The target is human large ribosomal subunit protein eL38: MPRKIEEIKDFLLTARRKDAKSVKIKKNKDNVKFKVRCSRYLYTLVITDKEKAEKLKQSLPPGLAVKELK

The starting binder is an antibody Fv with heavy and light variable domains: VH: EVQLVQSGAEVKKPGESLKISCKGSGYGFIFSWIAWVRQMPGKGLEWMGMILIGYGITRYSPSFQGQVTISADKSITTAYLQWSSLKASDTAMYYCARGNSRTRTAGAYWGQGTLVTVSS VL: DIVMTQTPLSSPVTLGQPASISCRSSQSLLASDGNNWLSWLQQRPGQPPRLLIYKASNRASGVPDRFSGSGAGTDFTLKISRVEAEDVGVYYCMQELQGSVTFGGGTKVEIK

The predicted pose of the binder on its target:
Amino acid sequence: MPRKIEEIKDFLLTARRKDAKSVKIKKNKDNVKFKVRCSRYLYTLVITDKEKAEKLKQSLPPGLAVKELK
Amino acid sequence: EVQLVQSGAEVKKPGESLKISCKGSGYGFIFSWIAWVRQMPGKGLEWMGMILIGYGITRYSPSFQGQVTISADKSITTAYLQWSSLKASDTAMYYCARGNSRTRTAGAYWGQGTLVTVSS
Amino acid sequence: DIVMTQTPLSSPVTLGQPASISCRSSQSLLASDGNNWLSWLQQRPGQPPRLLIYKASNRASGVPDRFSGSGAGTDFTLKISRVEAEDVGVYYCMQELQGSVTFGGGTKVEIK
């Protein structure tokens, strides 16, 4: 079941959880979607500012699988 | 080249406060996780916690939660580790470390260390 | 919490001979991307730690090819093919999976 995250800070805190498995990044025309898979839920953050999206990519935690979708 | 420059050695007495620093540069420092690591004399490495300065996020190891404060000043690209009341058991070498954003690996770059000695 | 166990505690070696250091994790370090998220650090006497190996088997920049990492899942090995005097120090495995960092207890390599 997808769940929305509204703030970058909350997404990063979710990505640091012990049960976070992976992050998928999809660039669309008008936004970039970041999805973190945890044990029960898939959490989604939608960013419209491309510079903020690139900074978020740099801040993703080490040890977390990250895949950019086409 | 990536450099993390730490503040100089400290000699303190029990009960005194202390704030030590780790200075880096640029977006690489601001948008990377900066870790603090303790090494007690003759002992191994212990992760204390980390900070992500660009978003104001701090995480503590359970062993160090409530024992120290990790903070930063973004304008001078500096992270801090501080104690409100030092104990003799706080005598240790303290390192800061950051990851490599390209490989997303922790511990890629290390400061030179700050020796903290707490004695009567 | 992932516990990292290193063996041996101390490894005295003759110059030019191989050394082998083991690290065992309490949980698999294999991520969904197929990488094993384990690093090896070297700490020479009086110096800060230095990254040697990341993602189990990749040498960091400037690390000599006599250092190699292997293993997967819960069992990992650092090998030094021919120990040199400059290799004296303490070696740590480090895991970076699951939102925290934990270190092995360290293995001291020394020349006998």

The site spans two target helices, one carrying Leu12, Leu13 and Arg16, the other Lys55, Gln58 and Ser59. After the second comes a loop, Leu60 to Ala65, leading to Val66. Binder residues are always marked heavy or light, and numbering is sequential along each chain.

Every structure and binding change here is a computational prediction, with nothing measured in the lab. Each variant is built on the running best and compared with it.

The first variant puts glutamate in place of light Gln98, and predicted binding shows essentially no change. This CDR-L3 glutamine rests against target Lys18. A negative charge might be expected to pair with the lysine, but the glutamate only grazes it. Light Ser32 gains hydrogen bonds to the target loop, while heavy Trp33 loses its bond to the backbone of target Ser59. The starting design stays.

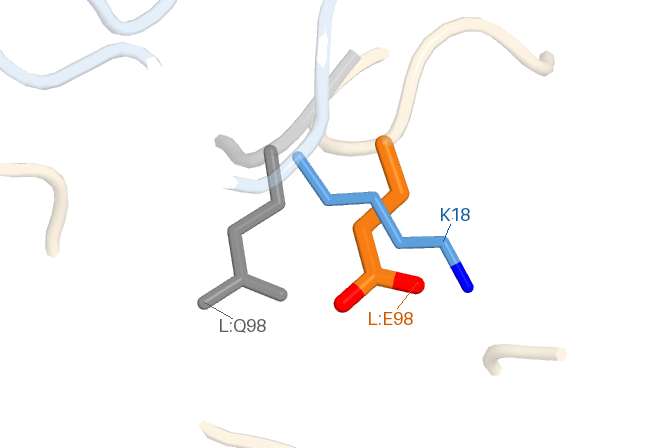
Glutamate in place of light Gln98 beside target Lys18, with the old side chain gray, the new one orange and the target blue. These views use one predicted model apiece and draw its polar contacts as dashes; a bond that most other predictions lack is treated as absent in the text.

With proline in place of heavy Ala106, modelled binding is about the same. The CDR-H3 alanine sits against target Pro62, which the new proline only brushes, and heavy Tyr27 picks up a hydrogen bond to target Gln58. These small changes may offset each other, and alanine is retained.

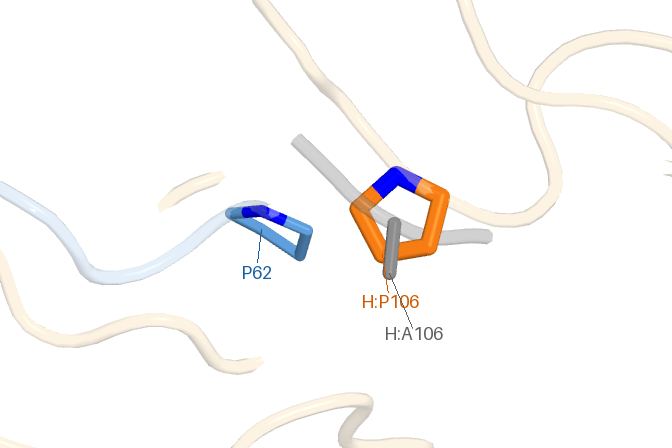
Proline in place of heavy Ala106, with target Pro62.

Combining tyrosine in place of heavy Phe31, leucine in place of heavy Ile53 and leucine in place of heavy Gly107 is likely an improvement. The CDR-H1 tyrosine does what the phenylalanine did, lying against target Lys55 and hydrogen bonding through its backbone to target Ser59. Neither of the other positions makes lasting contact with the target, before or after.

The contact changes appear in CDR-L3. Light Gln98 leaves target Lys18 and forms a backbone-to-backbone hydrogen bond with target Gly63, and light Gly99 forms another with target Pro62. The mutations may alter how the binder's loops settle, though none can be credited alone. All three enter the running best.

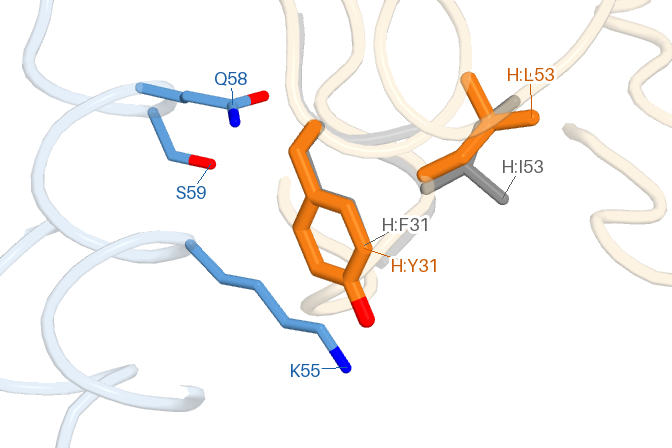
Tyrosine in place of heavy Phe31 and leucine in place of heavy Ile53, with target Lys55, Gln58 and Ser59.

The computed effect of glycine in place of light Gln98 is an improvement. The contacts do not explain it. The glutamine hydrogen bonds to the backbones of target Ala20 and Gly63, whereas the glycine only skims target Arg17, Pro62 and Gly63, and heavy Tyr27 also comes off target Lys55. Glycine takes little room and allows unusual backbone angles, which might help CDR-L3 fit beside the target loop. It is carried forward.

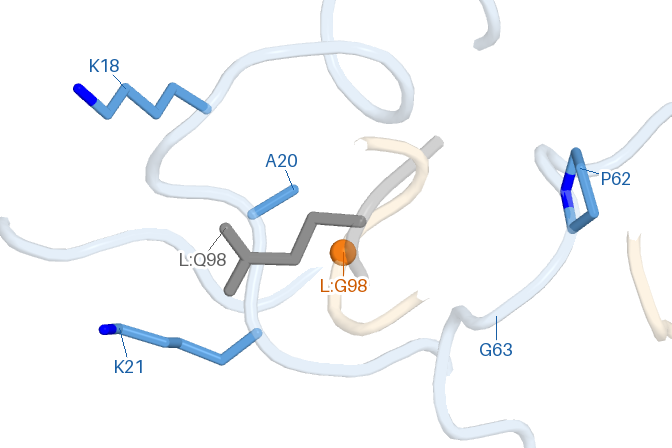
Glycine in place of light Gln98, with target Lys18, Ala20, Pro62 and Gly63.

Asparagine in place of heavy Tyr31 spares predicted affinity. In the running best, the tyrosine both leans on target Lys55 and hydrogen bonds to it. Asparagine bonds to target Gln58 instead and keeps the backbone bond to target Ser59. This looks like an even trade between polar partners on one helix, and tyrosine stays.

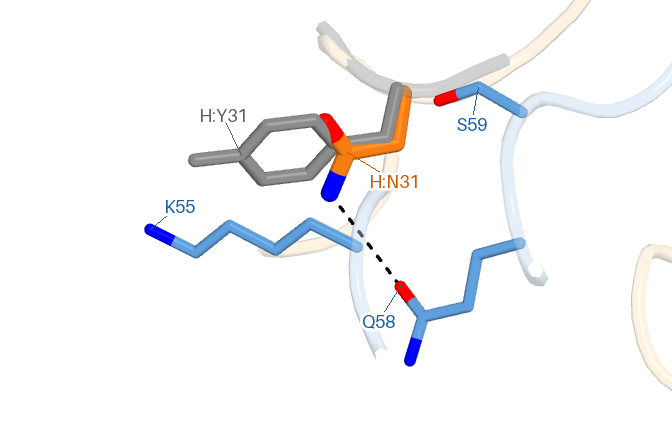
Asparagine in place of heavy Tyr31, with target Lys55, Gln58 and Ser59.

Leucine in place of heavy Arg104 gives a large predicted regression from the running best. The CDR-H3 arginine lies against target Val66 while its backbone bonds to that of target Gly63. Leucine does neither and merely brushes target Pro62. The binder shifts, and despite new contacts with target Lys55 and Gln58, heavy Trp33 loses its hold on target Ser59, Pro61 and Pro62. Leucine might seem a natural partner for valine, but arginine's reach or charge may be needed to seat this loop. Arginine is kept.

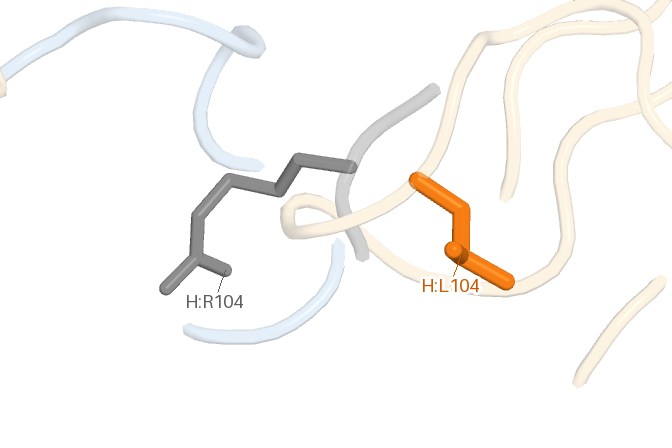
Leucine in place of heavy Arg104, with the old binder laid onto the new pose and no target residue near enough to draw.

With asparagine in place of heavy Trp33, valine in place of heavy Arg104 and asparagine in place of light Trp37, modelled binding suffers badly. Heavy Trp33 in CDR-H1 touches target Arg16, Pro61 and Pro62 and bonds to the backbone of target Ser59, while its replacement makes no lasting contact. Heavy Val104 loses the arginine's contacts, and light Asn37 in CDR-L1 only grazes the loop where the tryptophan covered target Gly63.

The binder moves, and heavy Leu52 parts from target Leu12 and Ser59. Shrinking three large side chains probably hollows out the interface, though their shares of the loss cannot be separated. The variant is dropped.

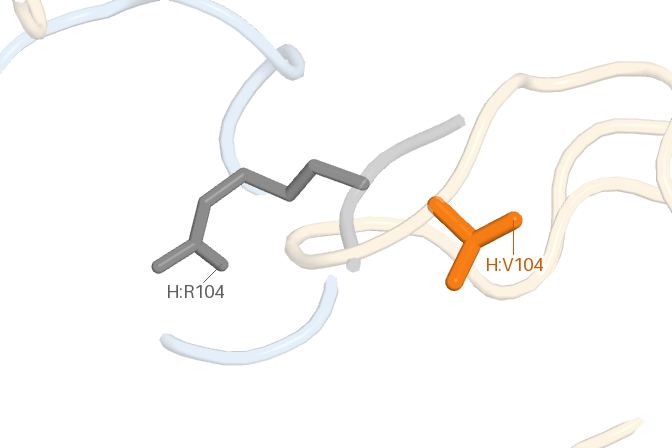
Valine in place of heavy Arg104, with the old binder overlaid on the new pose and no target residue within drawing range.

Valine in place of heavy Trp33, on its own, is likely a setback. Valine just reaches target Arg16 and gives up both target prolines and the bond to target Ser59. Nearby, heavy Thr58 and heavy Arg59 lose their hydrogen bonds to target Arg16, and new bonds from heavy Tyr27 and heavy Tyr55 apparently cannot compensate. Tryptophan offers a broad face for proline rings and an NH for a backbone carbonyl, while valine has neither. Tryptophan stays.

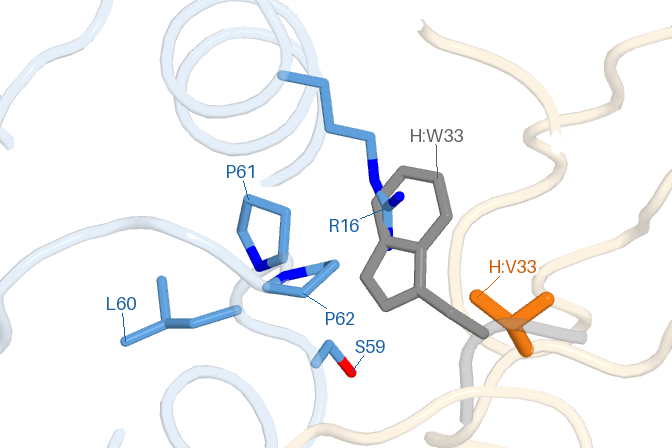
Valine in place of heavy Trp33, with target Arg16, Ser59, Pro61 and Pro62.

The expected effect of methionine in place of light Asp33 is a reduction in binding. The CDR-L1 aspartate rests on target Ala65, and methionine extends that contact to target Ser22, Lys24 and Lys67. Across the interface, however, alongside some gains, heavy Trp33 loses target Pro61, heavy Leu52 loses target Leu12 and heavy Thr58 loses its bond to target Arg16. Those losses, or the removal of a negative charge near lysines, may outweigh the added surface. Aspartate is retained.

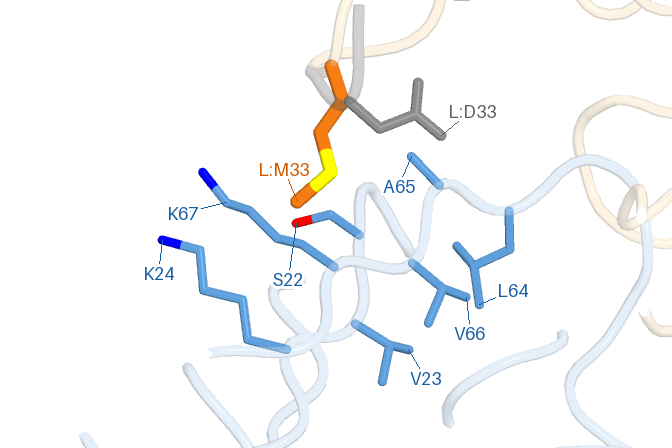
Methionine in place of light Asp33, with target Ser22, Lys24, Ala65 and Lys67.

Together, tryptophan in place of light Asp33, threonine in place of light Glu96 and serine in place of light Gly98 leave predicted affinity roughly where it was. The tryptophan spreads beyond target Ala65 to Ser22, Lys24, Val66 and Lys67, while both CDR-L3 positions touch the target only lightly, before and after. The heavy chain gains contacts around target Lys55 and Gln58 but sheds some with target Leu12, Leu13 and Arg16. Contact seems to be redistributed without net benefit, and the running best stands.

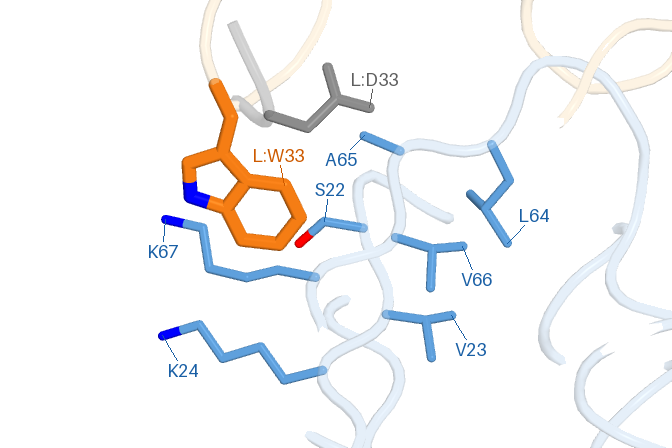
Tryptophan in place of light Asp33, with target Ser22, Lys24, Ala65, Val66 and Lys67.

Serine in place of heavy Gly99 gives a predicted improvement on the running best. The CDR-H3 glycine has no consistent contact with the target, but serine nestles against target Pro62, with no contacts lost elsewhere. Its small side chain plausibly fills a gap beside the proline without displacing its neighbours. The serine is carried forward.

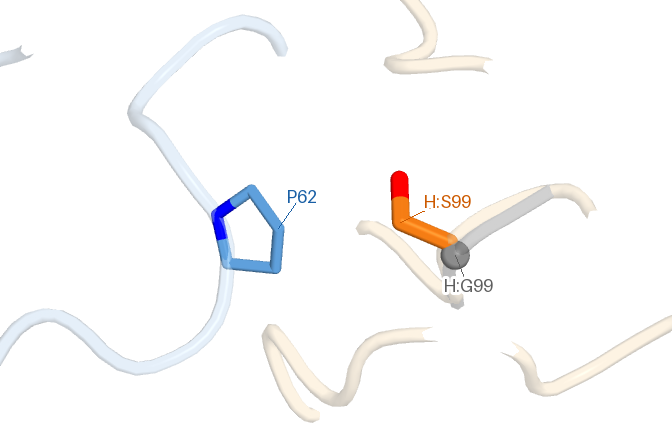
Serine in place of heavy Gly99, with target Pro62.

With leucine in place of heavy Trp33, computed binding falls sharply. The bond to target Ser59 and the contacts with target Pro61 and Pro62 give way to a glancing touch on target Arg16. The binder repositions, taking heavy Met50 off target Pro62 and heavy Leu52 off target Leu12 and Ser59. As with valine, being hydrophobic appears insufficient here, and the mutation is discarded.

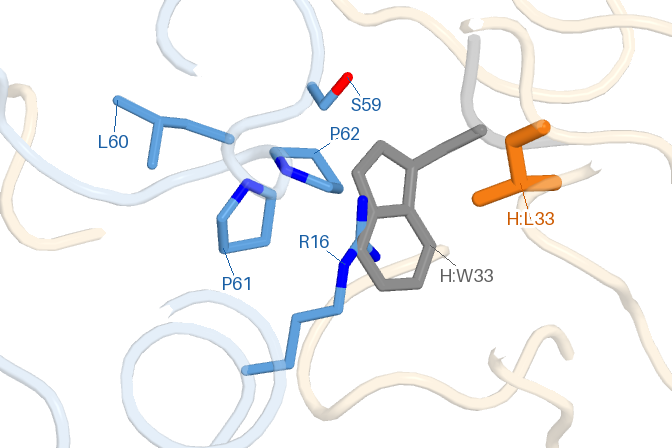
Leucine in place of heavy Trp33, with the old binder laid onto the new pose and target Arg16, Ser59, Pro61 and Pro62 drawn.

A variant with threonine in place of heavy Tyr31, glutamine in place of heavy Thr58 and leucine in place of light Asp33 is likely a setback. The threonine touches target Lys55, Gln58 and Ser59 but lacks the tyrosine's hydrogen bonds. Heavy Gln58 in CDR-H2 preserves the backbone bond to target Arg16. Light Leu33 adds target Ser22 and Val66 to the Ala65 contact, while light Gly99 loses its bond to target Pro62. Exchanging hydrogen bonds for packing may be the cost, although no single mutation can be blamed. None is kept.

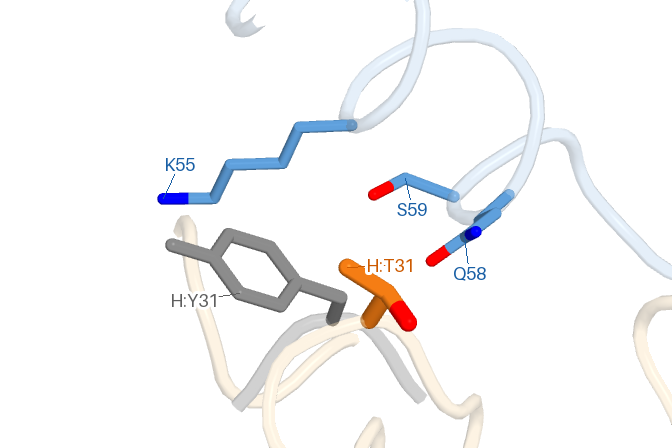
Threonine in place of heavy Tyr31, with target Lys55, Gln58 and Ser59.

The modelled effect of glutamate in place of heavy Arg59 is about neutral. The CDR-H2 arginine lies along target Arg16 and hydrogen bonds to its backbone. Glutamate keeps the packing and swaps that bond for a salt bridge. Pairing opposite charges sounds attractive, but it means pulling them partly out of water, and here it also comes with mixed gains and losses nearby. Arginine stays.

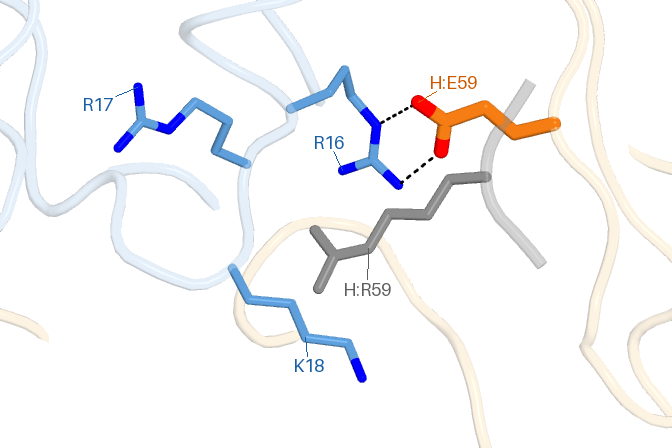
Glutamate in place of heavy Arg59, with target Arg16, Arg17 and Lys18.

Putting glycine in place of heavy Ser99, phenylalanine in place of light Trp37 and glutamine in place of light Gly98 compromises predicted affinity. Light Phe37 still covers target Gly63 and adds target Leu64, and light Gln98 keeps the backbone bond to target Gly63 that the glycine makes in the running best. Target Pro62, however, loses contact with both heavy position 99 and heavy Met50. The result is consistent with undoing two earlier gains, and the phenylalanine's own effect is unknown. The variant is set aside.

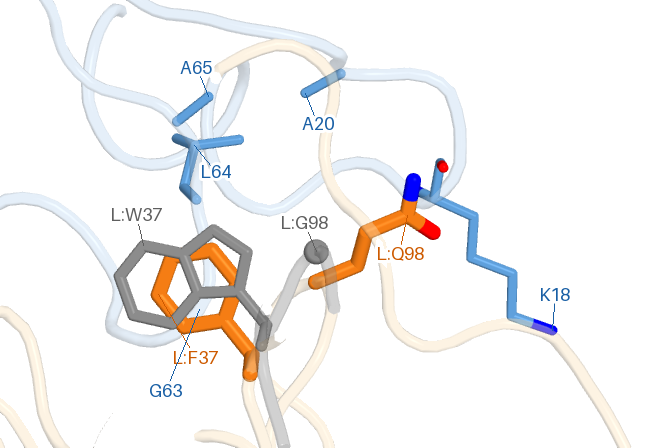
Glutamine in place of light Gly98 and phenylalanine in place of light Trp37, with target Lys18, Ala20, Gly63 and Leu64.

The best design overall carries heavy Tyr31, Leu53, Ser99 and Leu107 together with light Gly98. It is predicted to bind far better than the start, and its interface is modelled with confidence.

Its sequence is: VH: EVQLVQSGAEVKKPGESLKISCKGSGYGFIYSWIAWVRQMPGKGLEWMGMILLGYGITRYSPSFQGQVTISADKSITTAYLQWSSLKASDTAMYYCARSNSRTRTALAYWGQGTLVTVSS VL: DIVMTQTPLSSPVTLGQPASISCRSSQSLLASDGNNWLSWLQQRPGQPPRLLIYKASNRASGVPDRFSGSGAGTDFTLKISRVEAEDVGVYYCMQELGGSVTFGGGTKVEIK

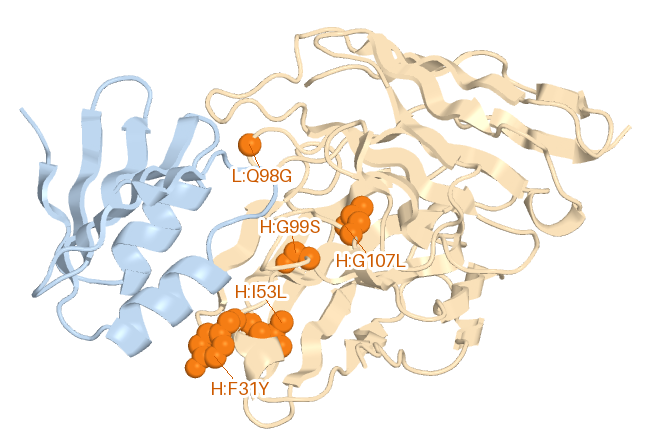
The whole final complex, with the target pale blue, the binder pale orange and side chains that differ from the start as orange spheres.

The predictions favor a binder that fits closely around target Pro61, Pro62 and Gly63. The clearest preferences are tryptophan at heavy 33, covering the prolines and bonding to target Ser59, and arginine at heavy 104, spanning target Gly63 and Val66. Small residues complete the fit: serine at heavy 99 meets target Pro62, and glycines at light 98 and 99 bond to the loop's backbone. Light Trp37 supplies an aromatic face over target Gly63, though it is never varied alone.

On the helices, heavy Leu52, Tyr55 and Ile57 cover the patch around target Leu12, with no substitutions to test them. Heavy 31 does about equally well with tyrosine or asparagine, each offering a side-chain hydrogen bond, and heavy 59 accepts arginine or glutamate against target Arg16.

The predictions argue against smaller aliphatic residues at heavy 33 or 104, and against restoring glutamine at light 98. They also give no reason to trade light Asp33 for a larger hydrophobic residue, whose extra contacts come with losses elsewhere in every variant tried.